# Reshaping an antibody interface with a small helical domain

The antibody Fv in this example covered a largely helical surface and the adjoining C-terminal tail of its target, a light-independent protochlorophyllide reductase subunit B-like C-terminal domain-containing protein from Gammaproteobacteria. All structures and outcomes were computed, with none measured at the bench.

Target: MSDDSALAEANEIDEEVKFAADAAPYIERIPGFVRGVALKAMIAKAKEKGVTLIDGAFMDENNPMK

Starting design: VH: QVQLQESGPGLVKPSETLSLTCTVSGGSVSSDTSDWGWIRQPPGKGLEWIGSIYSSGTTNYNPSLKSRVTISVDTSKNQFSLKMNSMTAADTAVYYCARGEIVELPDTGRLSLRSFAYWGQGTLVTVSS VL: QSALTQPPSVSGAPGQRVAISCTGSSALIESELGVHWYQQLPRTAPKLLIYGNSNRDSGVPDRFSGSQSGTSASLVITGLQPEDEADYFCQSYDDNIDGAVFGTGTKVTVL

The predicted pose of the binder on its target:
Amino acid sequence: MSDDSALAEANEIDEEVKFAADAAPYIERIPGFVRGVALKAMIAKAKEKGVTLIDGAFMDENNPMK
Amino acid sequence: QVQLQESGPGLVKPSETLSLTCTVSGGSVSSDTSDWGWIRQPPGKGLEWIGSIYSSGTTNYNPSLKSRVTISVDTSKNQFSLKMNSMTAADTAVYYCARGEIVELPDTGRLSLRSFAYWGQGTLVTVSS
Amino acid sequence: QSALTQPPSVSGAPGQRVAISCTGSSALIESELGVHWYQQLPRTAPKLLIYGNSNRDSGVPDRFSGSQSGTSASLVITGLQPEDEADYFCQSYDDNIDGAVFGTGTKVTVL
């Protein structure tokens, strides 16, 4: 339930750049109150690289917050 | 570049409401990668987080103050504000506004939070009995 | 309720090394947002030194370093200078309140 909800909310942020199902665990680790800000930054980075599907590997390599 | 400046009264009577405004220059209060906070420091004591407002519009407050605090944004003036009801002598402090931001680390490309990276100079609020 | 504890004071001679601990619950110290450190010179606003446990902010000398291990975070100052005499605060985020928690503060004295 919450995995699907977080991924669904993340996939509402941008019309073109989407998150793959295996990105969901990385999304859930981002504290909820900054998740929106962090995901918008992640999408901007994906666009710079010409990436339209953010998968778990992309999240792992670029995952913020530490 | 980004600068923050607190404004408001320096003297508040007990039981009245404190109203402070933070004016942002060199950047936008609507930035998608920033958050905005209020922190206070009683004279000679430590820092206490009051609350923050995030780019989503979500606000979070210190539980000890939550019942009497409101933080808001005025995008047309590029400002965010603090209202604190029911002031007492214990609320005498220097009040700071501050800005955090998400940045990309240059060596790894990873994202990280620069927590409270910019601060105003602070304004002393005295609650006079 | 959640607390970050620092020693009230530490001191060292010029050129020496001092370390400031920041201790608390695992949730605070191991926060995904990291531990952050601030310097507050007398009668001034705090200044960000270290963010995300170990990232030096721009313009901060490399004699300042931060680390996190277990339930403790540490700020280390090497080559202590007279201008380093200040108050130092750690800060983390508490997921239970969705907000910031500051440490109790440490006064660094240069002898």

Numbering is sequential along each chain. Binder residues are marked VH or VL, and unmarked residues belong to the target. Each step was built on the running best, initially the starting design, and compared with it.

## Step 1: CDR-H1, H3, L1 and L3

The VH T33->L + VH I102->L + VL G34->L + VL D98->V variant was predicted to bind the target far worse and was dropped. VH T33 and VH I102 had rested against A41, VL G34 had grazed M65, and VL D98 had met F33. The variant could not be placed reliably on the target, so its contacts offered no explanation and no single replacement could be blamed.

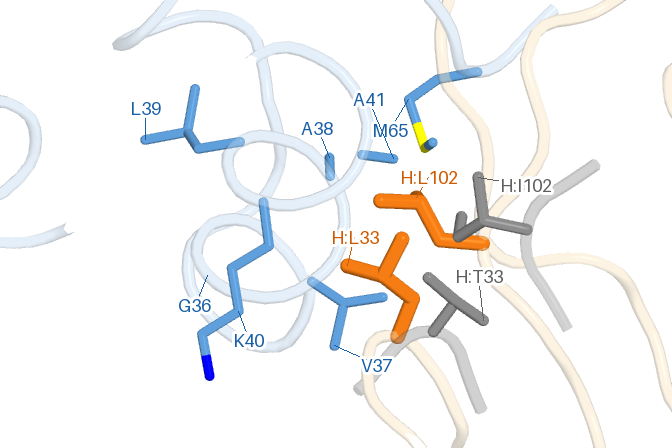
VH I102->L + VH T33->L overlaid on the earlier pose near V37, K40 and A41, with old side chains gray, new ones orange and target residues blue. The close-ups each come from a single predicted structure, whose polar contacts are dashed; the text goes by what most predictions agree on, which may be fewer bonds.

## Step 2: VH position 32

It would seem that VH D32->E left predicted affinity about where it was. In CDR-H1, the aspartate had lain against K40 and formed a salt bridge with it. The longer glutamate kept the contact without the bridge, while VH L111 gained contact with K45. The bridge may have been worth little, as is common where water competes for charges. The running best was unchanged.

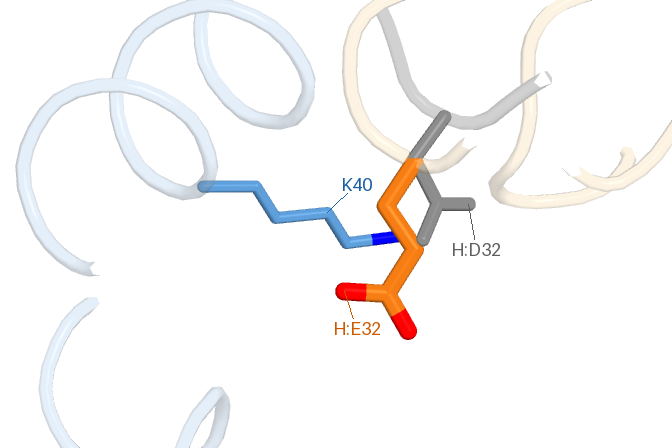
VH D32->E beside target K40.

## Step 3: CDR-H1, H3 and L3

VH T33->M + VH G109->W + VH R110->K + VL D98->Y made the binder bind worse in the prediction, and the set was discarded. In CDR-H3, the VH G109 backbone had hydrogen-bonded to K45, and VH R110 had bonded to the D60 backbone and touched N62. The other two positions had met A41 and F33. Tryptophan might disturb a loop shaped around glycine, but without a trustworthy model the cause remained open.

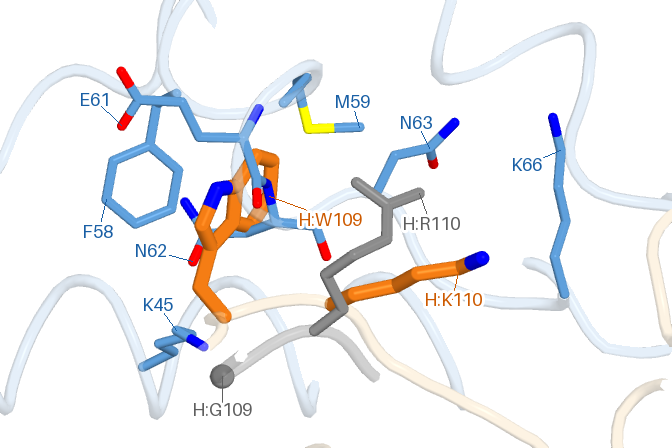
VH G109->W + VH R110->K overlaid on the earlier pose near K45, E61 and N62.

## Step 4: VH position 113

The VH L113->W variant was predicted to bind better and became the running best. This CDR-H3 leucine had made no consistent contact, whereas tryptophan reached V37. Its broad indole ring probably spanned a gap and covered nonpolar surface on the target helix.

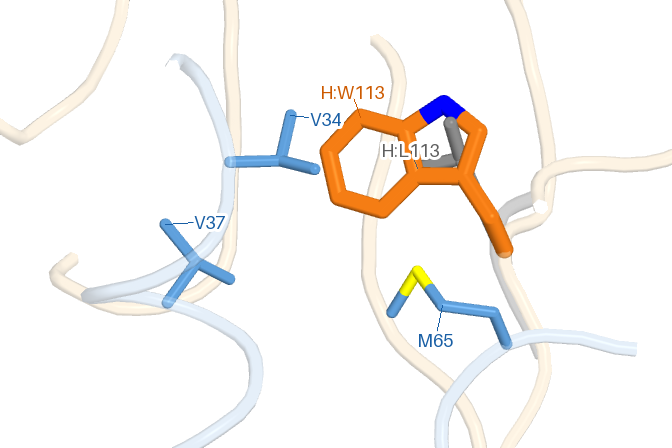
VH L113->W with target V34, V37 and M65.

## Step 5: VH position 32

On the new background, VH D32->E appeared to leave computed affinity essentially unchanged and was not kept. Glutamate again touched K40 without a salt bridge, and a hydrogen bond from the VL E30 backbone to K66 disappeared. Neither polar link seemed decisive.

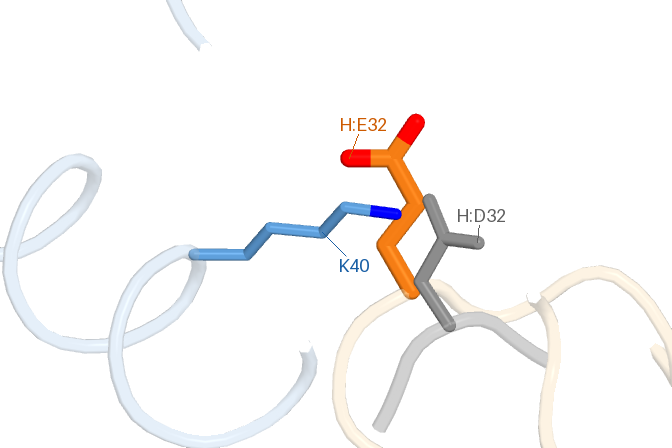
VH D32->E next to target K40.

## Step 6: VL position 33

VL L33->R made modelled binding far worse and was rejected. This CDR-L1 leucine had nestled among P31, F33, V34 and M65, all nonpolar. No dependable complex emerged for arginine, but the likely difficulty was burying a charge among groups unable to replace the water around it.

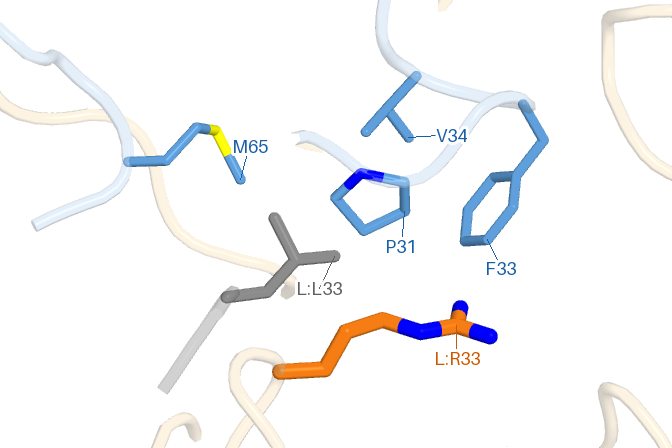
VL L33->R with target P31, F33, V34 and M65.

## Step 7: VH position 113

The VH W113->P variant was expected to bind worse, so tryptophan stayed. Contact with V37 vanished, as did the VL E30 backbone bond to K66. Proline, like the original leucine, made no lasting contact, suggesting that this position needed a large side chain to reach the target.

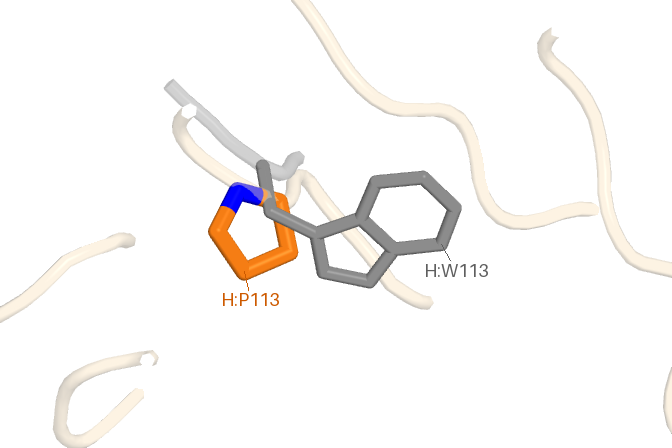
VH W113->P with the old binder overlaid on the new pose and no target residue near enough to draw.

## Step 8: VL position 93

It would seem that VL Y93->H left predicted affinity lower, and it was set aside. Both rings met F33 from CDR-L3, but histidine is smaller and more polar and may have suited the phenyl ring less well. Indirect effects were also possible, since VH Y54 lost V34 and VL E30 lost its bond to K66.

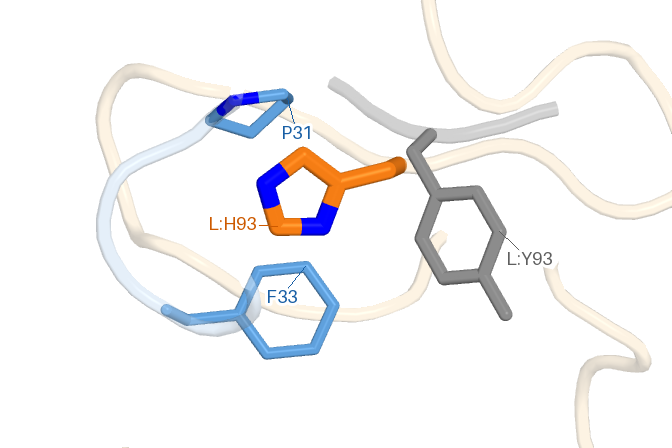
VL Y93->H with target P31 and F33.

## Step 9: VH position 54

VH Y54->N made no appreciable difference to computed binding, and tyrosine was retained. From CDR-H2 it had leaned on F33 and V34, whereas asparagine only brushed F33 and V37. The contacts did not explain this tolerance, though it suggested that the ring contributed little here.

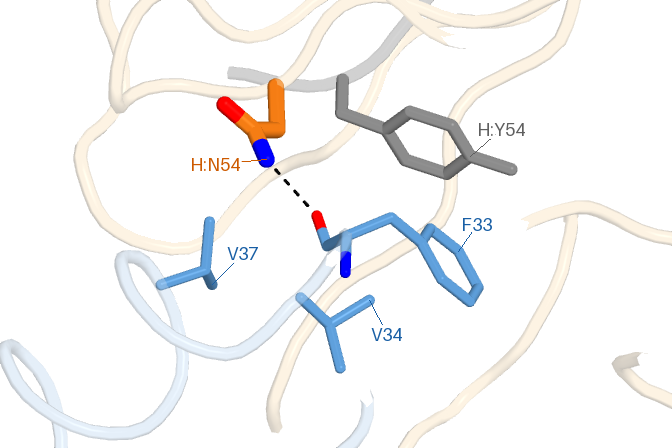
VH Y54->N with target F33, V34 and V37.

## Step 10: VH position 35

The VH D35->I variant was predicted to bind far better and became the running best. The CDR-H1 aspartate had no regular partner on the target, but isoleucine fitted against F33, V34 and V37. It probably helped both by removing a charge beside a hydrophobic patch and by covering that patch with branched hydrocarbon.

The surrounding interface shifted too. VH S52 gained F33, while VH Y54 lost V34, VH R110 lost its packing against E61, and VL E30 lost its bond to K66.

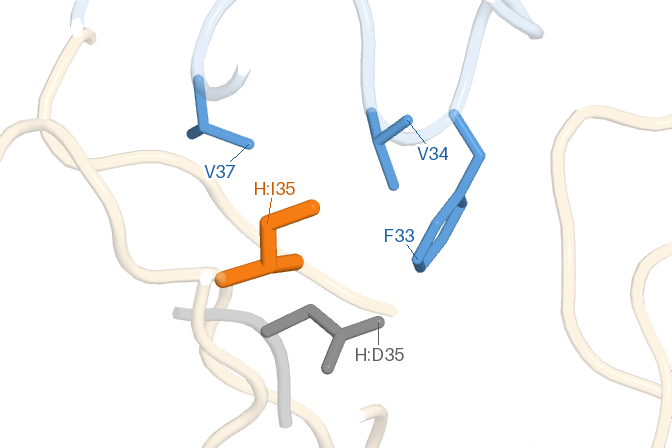
VH D35->I with target F33, V34 and V37.

## Step 11: VL position 52

VL G52->R appeared to lower modelled affinity and was not adopted. The CDR-L2 glycine had skimmed K66, and arginine made only glancing contact with P64, M65 and K66. Although VH W49 gained F33 and VL L33 gained M65, backbone hydrogen bonds from VH L111 to N62 and VL S31 to K66 were lost, along with VL E32's contact with M65. A bulky cation near the terminal lysine may have unsettled the tail.

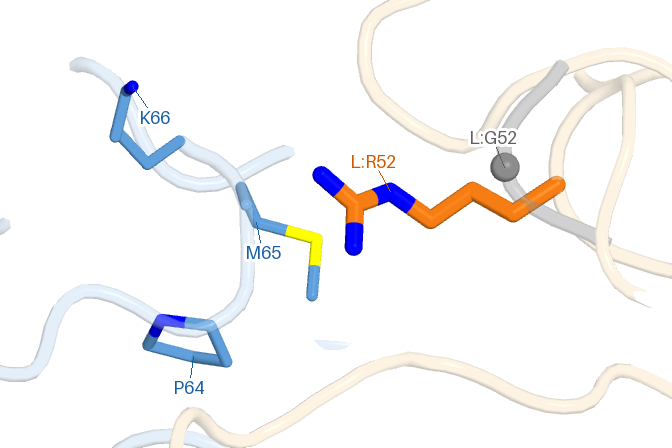
VL G52->R with target P64, M65 and K66.

## Step 12: CDR-H3 and the VL loops

VH R110->Y + VL E32->N + VL N55->Y + VL G99->P made predicted binding far worse, and none was kept. VH Y110 lay along E61, N62 and P64 but lacked arginine's hydrogen bonds to the D60 and E61 backbone. VL N32 kept P31, traded the R29 salt bridge for a bond to that residue's backbone, and lost M65 and K66. Neither VL Y55 nor VL P99 engaged the target consistently.

The lost polar links may have outweighed packing gained elsewhere, but the individual effects could not be separated.

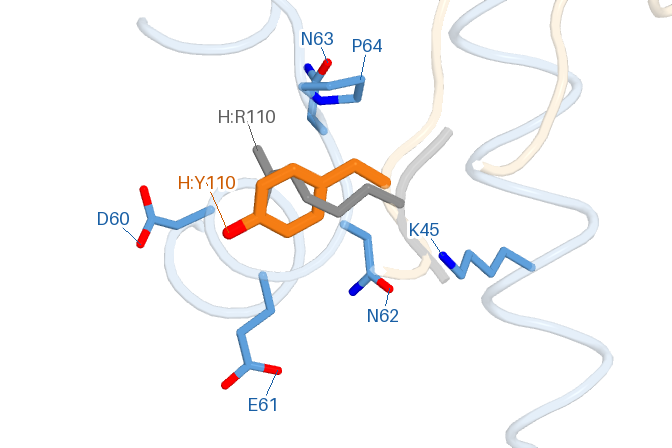
VH R110->Y with target K45 and the stretch from D60 to P64.

## Step 13: CDR-H1, H3 and L3

The VH D32->I + VH L111->F + VL D98->S + VL G99->P variant was computed to bind worse and was dropped. VH I32 touched K40 but could form no salt bridge. VH F111 kept leucine's contacts with A41, M42 and P64 and added packing against K45 and N62. In CDR-L3, VL S98 lost G32 while VL P99 settled against F33. Broader contact thus did not ensure improvement, and the responsible replacement remained unidentified.

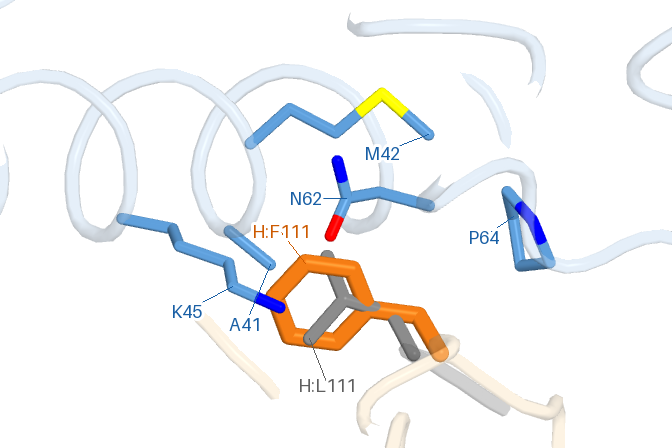
VH L111->F with target A41, M42, K45, N62 and P64.

## Step 14: CDR-H1, H3, L1 and L3

It would seem that VH D32->E + VH S112->V + VL L33->M + VL Y93->M left predicted affinity higher, and all four entered the running best. VL M33 kept P31 and V34 and extended to P64 and M65. VL M93 kept F33 and added P31 and V34. Flexible, nonpolar methionines plausibly followed this uneven surface well.

VH E32 again gave up the K40 salt bridge, and VH V112, like serine, only grazed P64. Elsewhere, VH W49 and VH F116 gained F33 and VH I102 gained P64, while hydrogen bonds to D60 and N62 were lost. This step alone could not apportion the credit.

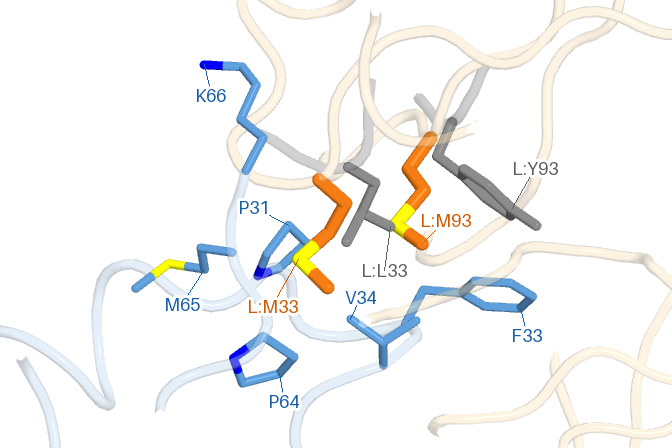
VL L33->M + VL Y93->M with target P31, F33, V34, P64, M65 and K66.

## Step 15: VL position 33

The reversion VL M33->L made the binder bind worse in the model, so methionine remained. Leucine held P31, V34 and M65 but missed P64. VH I102 also lost P64, VH L111 lost K45, and contacts around F33 rearranged. This isolated a contribution from VL M33, whose longer, unbranched chain probably bridged helix and tail better.

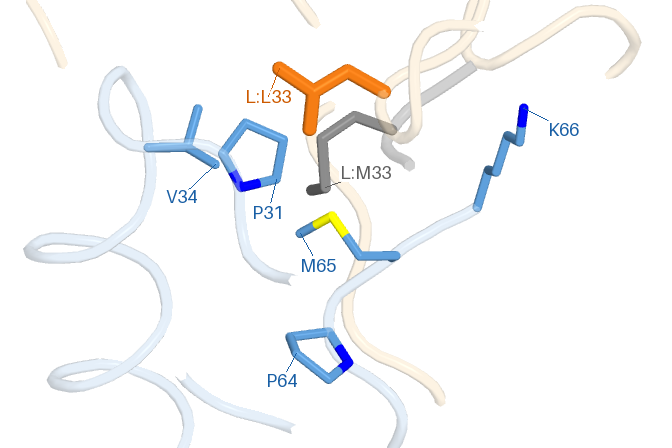
VL M33->L with target P31, V34, P64, M65 and K66.

## Step 16: VL position 33

The VL M33->E variant was predicted to bind far worse and was rejected. Methionine had lain among P31, V34, P64 and M65, whereas the glutamate variant's placement was uncertain. Since arginine had also fared badly, this nonpolar site appeared to resist charge of either sign.

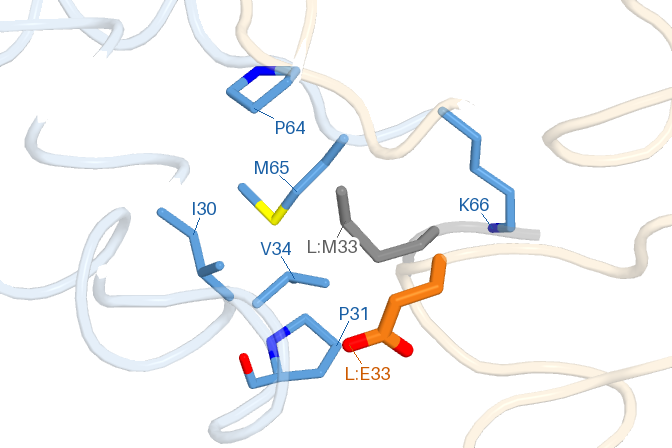
VL M33->E overlaid on the earlier pose near P31, V34, P64 and M65.

## Step 17: VH position 111

VH L111->T appeared to leave computed affinity far lower and was discarded. Leucine had sat between A41, M42 and K45 on the helix and P64 on the tail. Threonine offered only a hydrogen bond to the N62 backbone. VH I102 also lost P64 and VL E32 lost its R29 salt bridge, though VH R110 regained its bond to D60. The added hydrogen bonds apparently could not replace the hydrophobic filling.

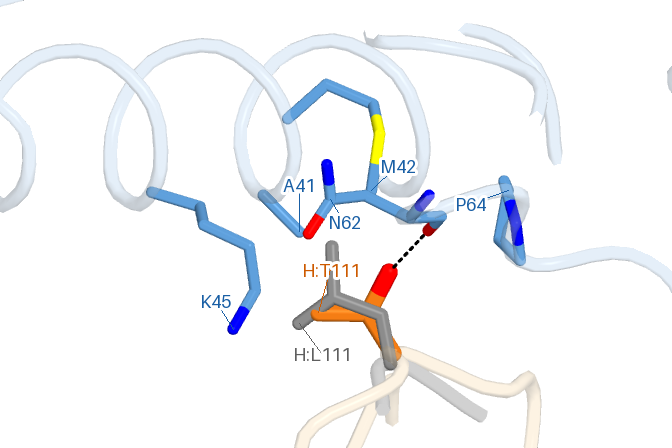
VH L111->T with target A41, M42, K45, N62 and P64.

## What the target wants from a binder

The overall best design came from step 14. It carried VH D32->E + VH D35->I + VH S112->V + VH L113->W + VL L33->M + VL Y93->M, had a confidently modelled interface, and was predicted to bind far better than the start.

Final design: VH: QVQLQESGPGLVKPSETLSLTCTVSGGSVSSETSIWGWIRQPPGKGLEWIGSIYSSGTTNYNPSLKSRVTISVDTSKNQFSLKMNSMTAADTAVYYCARGEIVELPDTGRLVWRSFAYWGQGTLVTVSS VL: QSALTQPPSVSGAPGQRVAISCTGSSALIESEMGVHWYQQLPRTAPKLLIYGNSNRDSGVPDRFSGSQSGTSASLVITGLQPEDEADYFCQSMDDNIDGAVFGTGTKVTVL

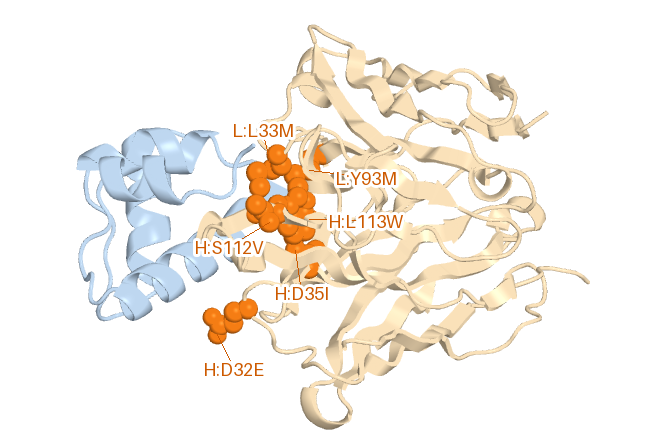
The final complex, with the target pale blue, the binder pale orange and side chains that differ from the start as orange spheres.

The predictions favored nonpolar coverage of P31, F33, V34 and V37, with isoleucine at VH 35 and a large aromatic, tryptophan, at VH 113. Methionine at VL 93 fitted the same patch, although it was never tested alone. They also favored hydrophobic side chains joining the helical surface to the tail at P64: methionine at VL 33 and leucine at VH 111.

Around this core, the final model kept salt bridges from VL E32 to R29 and from VH E104 to K45, neither tested in isolation. The K40 bridge and the VH Y54 ring seemed dispensable. The predictions argued against charge at VL 33, aspartate at VH 35, a small polar residue at VH 111, proline at VH 113, histidine at VL 93 and arginine at VL 52.